# Designing a minibinder against a YlxR domain-containing protein

The target is a YlxR domain-containing protein from Nocardiaceae.

Target sequence: MTGRPVRTCVGCRERVPAADLLRIVVREAGSHEFALVPDVRHSMSGRGAWLHYSRECLHNAERRRVFGRAFRISGNVDSSAVTDVLVEHEQLQDEDTTRATPVDKNRQQH

Starting binder sequence: DEEDDEEERIIKEFVRNIYESIKGSEELRRKFVEEFKKGGRFASYRKELRKRLREFAKKNGIKYNARFYNFVRVSLLLLALELAQ

All structures and outcomes here are computed predictions, and none has been tested experimentally.

## Step 1: V74A

Binder Val74, in helix 4, rests against target Pro38. The prediction is that V74A greatly strengthens binding.

Ala74 still meets Pro38, and binder Phe71, Arg73 and Leu77 gain contacts with target Val40, Val85 and Ala35, respectively. Removing two methyl groups probably lets the helix sit closer to the target. This variant becomes the parent sequence.

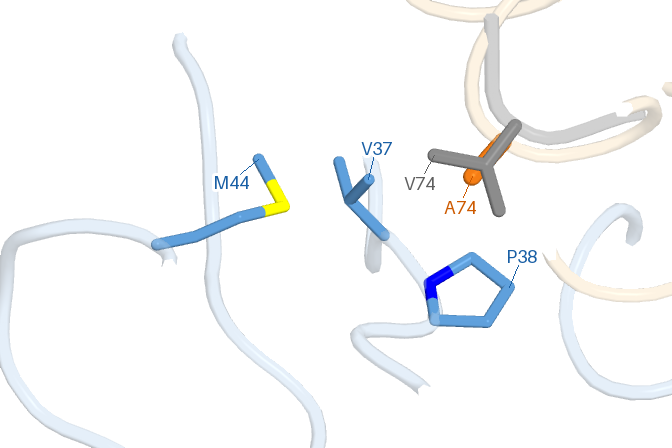
V74A near target Val37, Pro38 and Met44, with the old side chain gray, the new one orange and target residues blue. Dashes in these pictures mark polar contacts in a single prediction; the discussion ignores those that don't recur across predictions.

## Step 2: F71Y

Binder Phe71, in helix 4, lies against target Val40. F71Y is modeled here, and it appears to impair binding severely.

The variant has no reliable placement on the target, so contacts cannot explain the result. The added hydroxyl may be hard to accommodate here. The parent sequence stays.

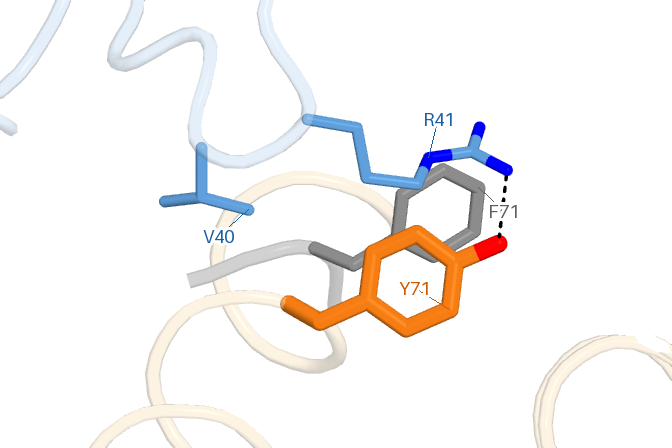
F71Y beside target Val40 and Arg41.

## Step 3: A66S, R67K and R73L

In binder helix 4, Ala66 touches target His89, and Arg67 touches target Val40 near the like-charged Arg41. Binder Arg73 lies across target Ala81, Asp84 and Val85, forming a salt bridge with Asp84. Predicted binding of the A66S/R67K/R73L variant is much weaker than that of the parent sequence.

Ser66 adds target Leu92, but Lys67 loses Val40 while keeping the charge repulsion, and Leu73 only grazes the arginine's partners. The lost salt bridge is a plausible cause, though the mutations cannot be separated. None is kept.

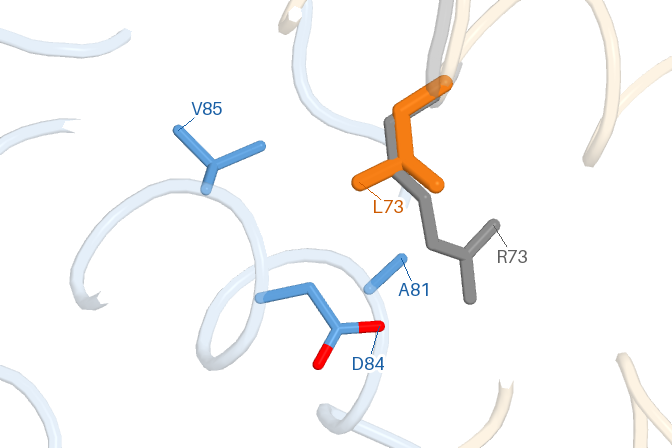
R73L beside target Ala81, Asp84 and Val85.

## Step 4: Y69M, N70G and L81I

Along binder helix 4, Tyr69 contacts target Val85 and Glu88, Asn70 contacts target Val40 and Val85, and Leu81 contacts target Ala29. With Y69M, N70G and L81I, the predicted affinity rises.

Met69 keeps Glu88, Ile81 keeps Ala29, and Gly70 only brushes the target. Binder Arg67 gains a hydrogen bond to the backbone of target Val40, while binder Phe71 and Leu78 lose target Val40 and Met44. Clearing a polar side chain from between two valines may outweigh glycine's cost to helix stability, but no mutation is tested alone. All three enter the parent sequence.

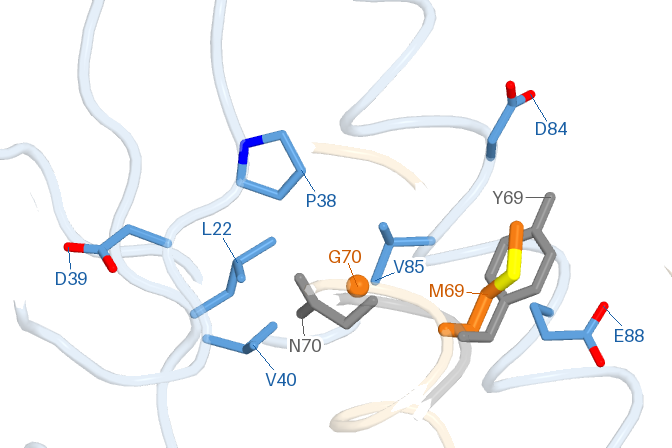
N70G and Y69M near target Pro38, Val40, Asp84, Val85 and Glu88.

## Step 5: N65T and A66I

Binder Asn65, in the loop before helix 4, grazes target Leu92, and binder Ala66 touches target Tyr53 and His89. With N65T and A66I, the binder is expected to bind more tightly.

Thr65 remains peripheral, whereas Ile66 spans target Val85, Glu88, His89 and Leu92. Binder Arg46 and Met69 also gain packing against target Asp84. The larger hydrophobic side chain likely fills space along the target helix, although Thr65 may contribute too. Both mutations are carried forward.

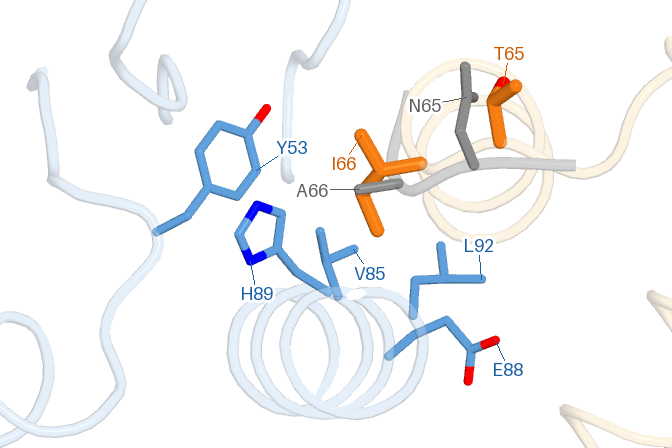
A66I and N65T near target Tyr53, Val85, Glu88, His89 and Leu92.

## Step 6: Y64K, M69Y and R73A

Binder loop residue Tyr64 hydrogen-bonds to target Glu88 and lies against it and Leu92. Binder Met69 and Arg73 both cover target Asp84 and Val85, with Met69 also reaching Glu88 and Arg73 reaching Ala81. The prediction is that Y64K, M69Y and R73A together sharply weaken binding.

Tyr69 preserves the methionine's contacts, but Lys64 finds no lasting partner and Ala73 gives up the Asp84 salt bridge. New contacts from binder Ile62 apparently cannot offset these losses. The parent sequence is retained.

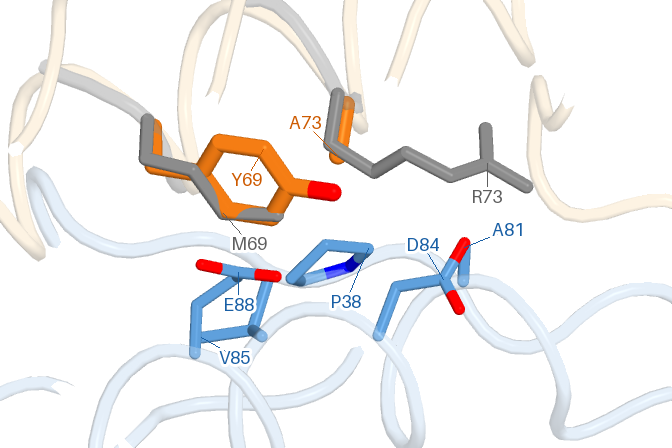
M69Y and R73A near target Ala81, Asp84, Val85 and Glu88.

## Step 7: Y64L and F71Y

Binder Tyr64 engages target Glu88 and Leu92, and binder Phe71 now rests on target Arg41. Y64L and F71Y are modeled together, and they appear to impair binding heavily.

Tyr71 still meets Arg41, but Leu64 cannot hydrogen-bond to Glu88 and hardly reaches Leu92. Since F71Y fared badly alone, the cost of losing Tyr64 is uncertain. Neither mutation is kept.

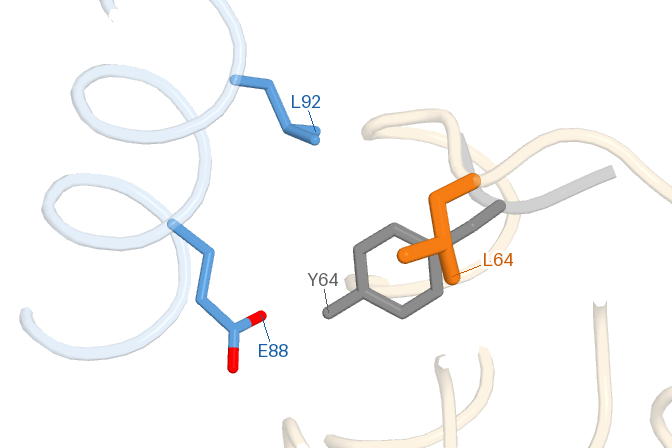
Y64L beside target Glu88 and Leu92.

## Step 8: E8D, I66A and R73I

Binder Glu8, in helix 1, forms a salt bridge with target Arg41. Binder Ile66 covers the target helix from Val85 to Leu92, and binder Arg73 pairs with target Asp84. The E8D/I66A/R73I variant is predicted to bind more weakly than the parent sequence.

Asp8 keeps its salt bridge, but Ala66 touches only target His89 and Ile73 only target Ala81. Reduced coverage of the target helix probably explains the decline, even though binder Arg50 now pairs with Asp84. The parent sequence stands.

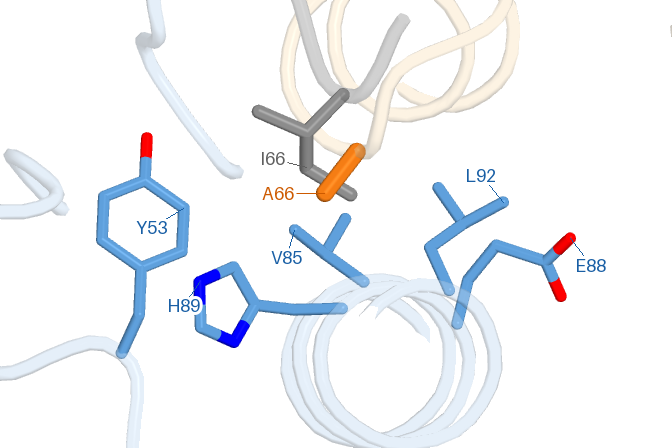
I66A near target Tyr53, Val85, Glu88, His89 and Leu92.

## Step 9: I66V, F71Y and R73I

In the parent sequence, Ile66 contacts target Val85, Glu88, His89 and Leu92, Phe71 contacts target Arg41, and Arg73 pairs with target Asp84. With I66V, F71Y and R73I, the computed affinity falls.

Val66 reaches only target Tyr53 and His89, Tyr71 stays on Arg41, and Ile73 retains just target Ala81. Valine may be too short to replace isoleucine, though either accompanying mutation could account for the drop. The variant is set aside.

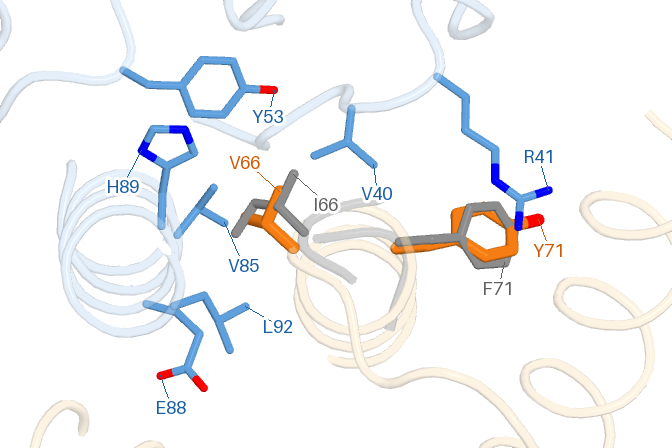
I66V and F71Y near target Val40, Arg41, Tyr53, Val85 and His89.

## Step 10: R46Y, L49H and G70M

In binder helix 3, Arg46 forms a salt bridge with target Asp84 and touches Val87, while Leu49 has no persistent target contact. Binder Gly70 skims target Pro38, Val40 and Val85. With R46Y, L49H and G70M, the binder is expected to bind far less tightly.

No dependable arrangement of the complex emerges. Methionine might crowd the space at position 70, and tyrosine cannot replace the positive charge at 46, but both explanations are conjecture. The parent sequence stays.

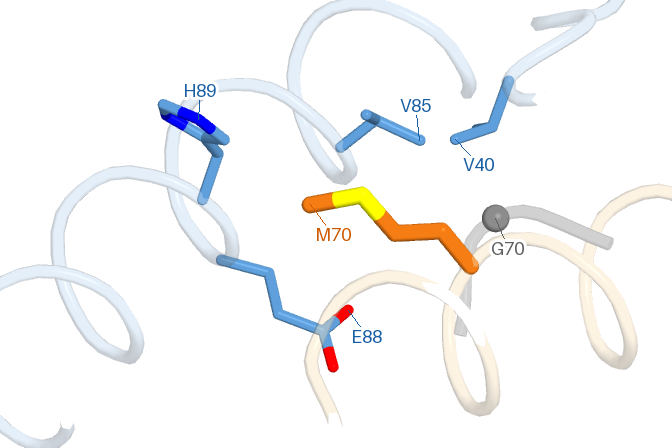
G70M near target Val40, Val85, Glu88 and His89.

## Step 11: E8Y and R73Y

Binder Glu8 and Arg73 form salt bridges with target Arg41 and Asp84, respectively. The prediction is that E8Y with R73Y greatly weakens binding.

Tyr8 scarcely reaches Arg41, and Tyr73 lies on Asp84 without complementing its charge. Binder Glu7 also loses its salt bridge to Arg41. Aromatic bulk seems a poor substitute for these charge pairs, and both mutations are dropped.

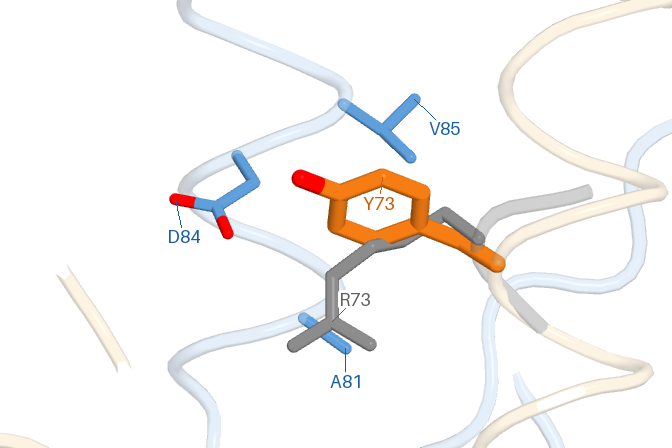
R73Y beside target Ala81, Asp84 and Val85.

## Step 12: E7Y, M69V and I81D

Binder Glu7, in helix 1, pairs with target Arg41. Binder Met69 covers target Asp84, Val85 and Glu88, and binder Ile81 touches target Ala29. E7Y, M69V and I81D are modeled together, and they appear to impair binding severely.

The binder's position becomes too uncertain to assign contacts. Possible causes include the lost charge at 7, the shorter reach at 69 and a carboxylate replacing a nonpolar contact at 81. The parent sequence is unchanged.

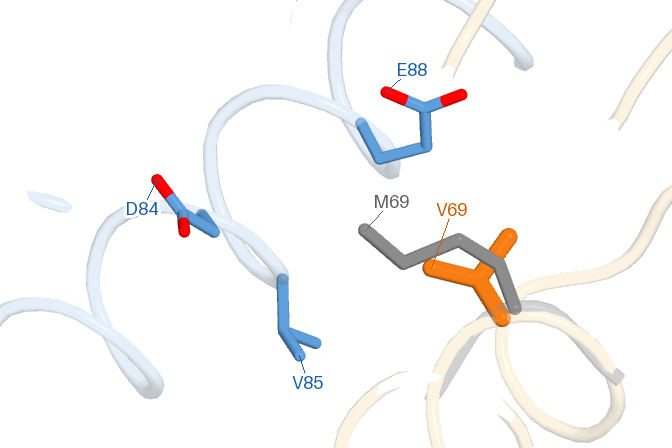
M69V beside target Asp84, Val85 and Glu88.

## Step 13: E8W, G39S and M69K

Binder Glu8 pairs with target Arg41, the backbone of binder loop residue Gly39 hydrogen-bonds to target Ser80, and binder Met69 lies on target Asp84, Val85 and Glu88. Predicted binding of the E8W/G39S/M69K variant is far weaker than that of the parent sequence.

Again the complex is poorly defined, leaving the cause open. Tryptophan cannot form the salt bridge, serine may distort the loop, and lysine may suit Val85 poorly despite the nearby acids. None is carried forward.

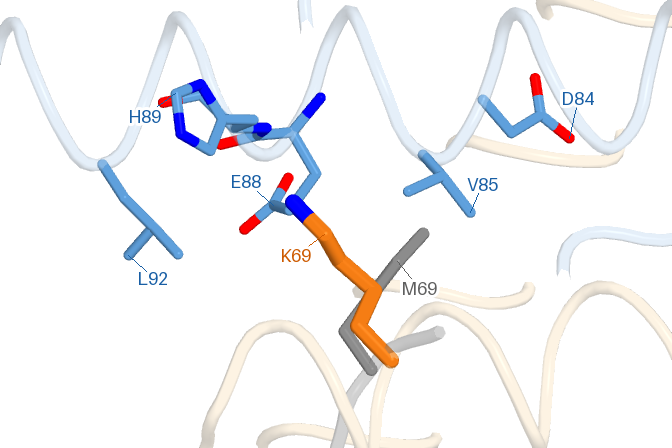
M69K, with the variant laid onto the earlier design's pose, near target Asp84, Val85 and Glu88.

## Step 14: E8D and K12D

In binder helix 1, Glu8 pairs with target Arg41, while Lys12 makes no sustained target contact. With E8D and K12D, the predicted affinity stays about where it was.

Both aspartates form salt bridges with Arg41, but binder Glu7 loses its own, and binder Lys37 loses target Ala29. The acids seem to trade places around one arginine without a net gain. The parent sequence is retained.

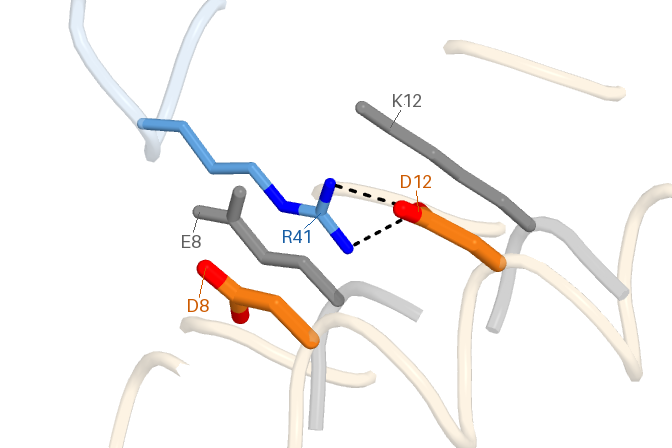
E8D and K12D beside target Arg41, with the old binder laid onto the new pose.

## Step 15: K38G, A74N and L78F

Binder loop residue Lys38 touches target Asp78, and its backbone hydrogen-bonds to target Ser80. Binder Ala74 and Leu78 rest on target Pro38 and Val37, respectively. With K38G, A74N and L78F, the binder is expected to bind less tightly.

Gly38 hydrogen-bonds to Asp78 instead, Phe78 keeps Val37, and Asn74 touches Val37 and Pro38, hydrogen-bonding to the proline's backbone. However, binder Arg73 and Leu77 lose target Val85 and Val37. A larger residue at 74 may hold the helix away, as valine seemed to. The variant is not kept.

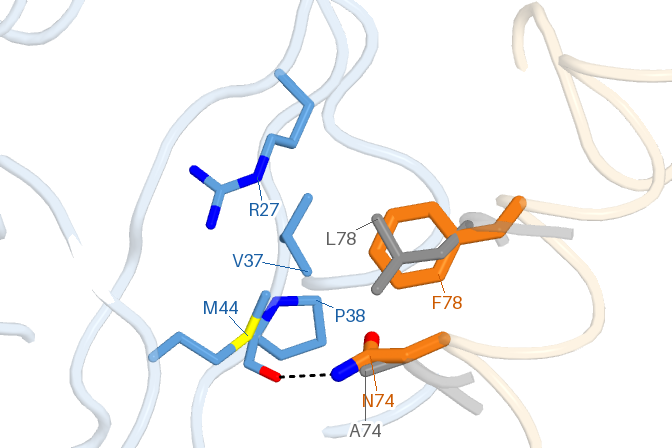
A74N and L78F near target Arg27, Val37, Pro38 and Met44.

## Step 16: F71Y, A74V and L77F

In binder helix 4, Phe71 contacts target Arg41, Ala74 contacts target Pro38, and Leu77 contacts target Ala35 and Val37. The prediction is that F71Y, A74V and L77F together weaken binding drastically.

No trustworthy binding geometry is found. Tyr71 and Val74 were each unfavorable in single comparisons, so the effect of Phe77 remains unknown. The parent sequence stays.

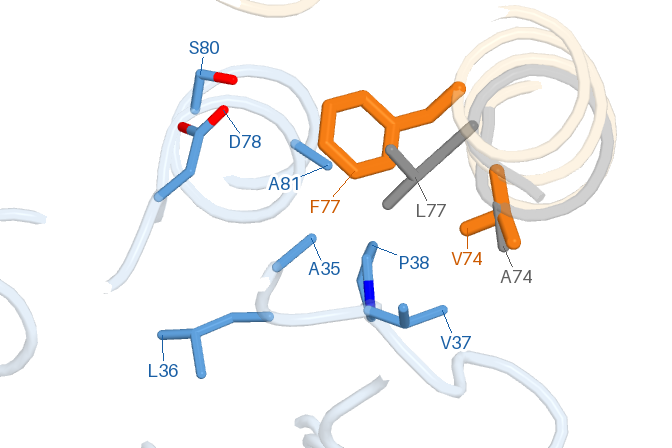
L77F and A74V near target Ala35, Val37, Pro38 and Ala81.

## The final design and what the target favors

The best design comes from step 5 and carries N65T, A66I, Y69M, N70G, V74A and L81I. It is predicted to bind far better than the starting binder, with a confidently modeled interface.

Final binder sequence: DEEDDEEERIIKEFVRNIYESIKGSEELRRKFVEEFKKGGRFASYRKELRKRLREFAKKNGIKYTIRFMGFVRASLLLLAIELAQ

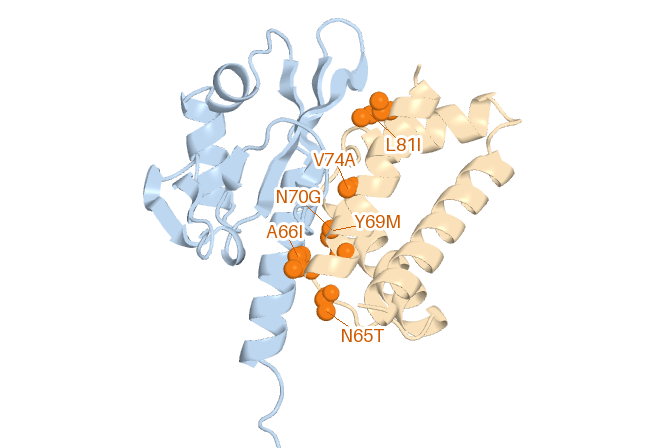
The final complex, with the target pale blue, the binder pale orange and side chains that differ from the start as orange spheres.

The predictions favor a closely seated binder helix 4. It needs little bulk facing target Pro38, Val40 and Val85, with alanine at binder position 74 and probably glycine at 70. Larger hydrophobic residues flank them: binder Ile66 and Met69 against the target helix, Phe71 against target Arg41, and Leu77, Leu78 and Ile81 against target Ala35, Val37 and Ala29.

Around this core, the predictions favor binder Arg46 and Arg73 paired with target Asp84, and binder Tyr64 hydrogen-bonded to target Glu88. They also favor acids at binder positions 7 and 8 facing target Arg41, though a further acid brings no evident gain.

The clearest things to avoid are valine at binder position 74 and tyrosine at 71. Replacing Arg73 or Tyr64, shrinking Ile66, enlarging Gly70 and swapping the helix 1 acids for aromatics also look unfavorable, although each was tested only alongside other mutations.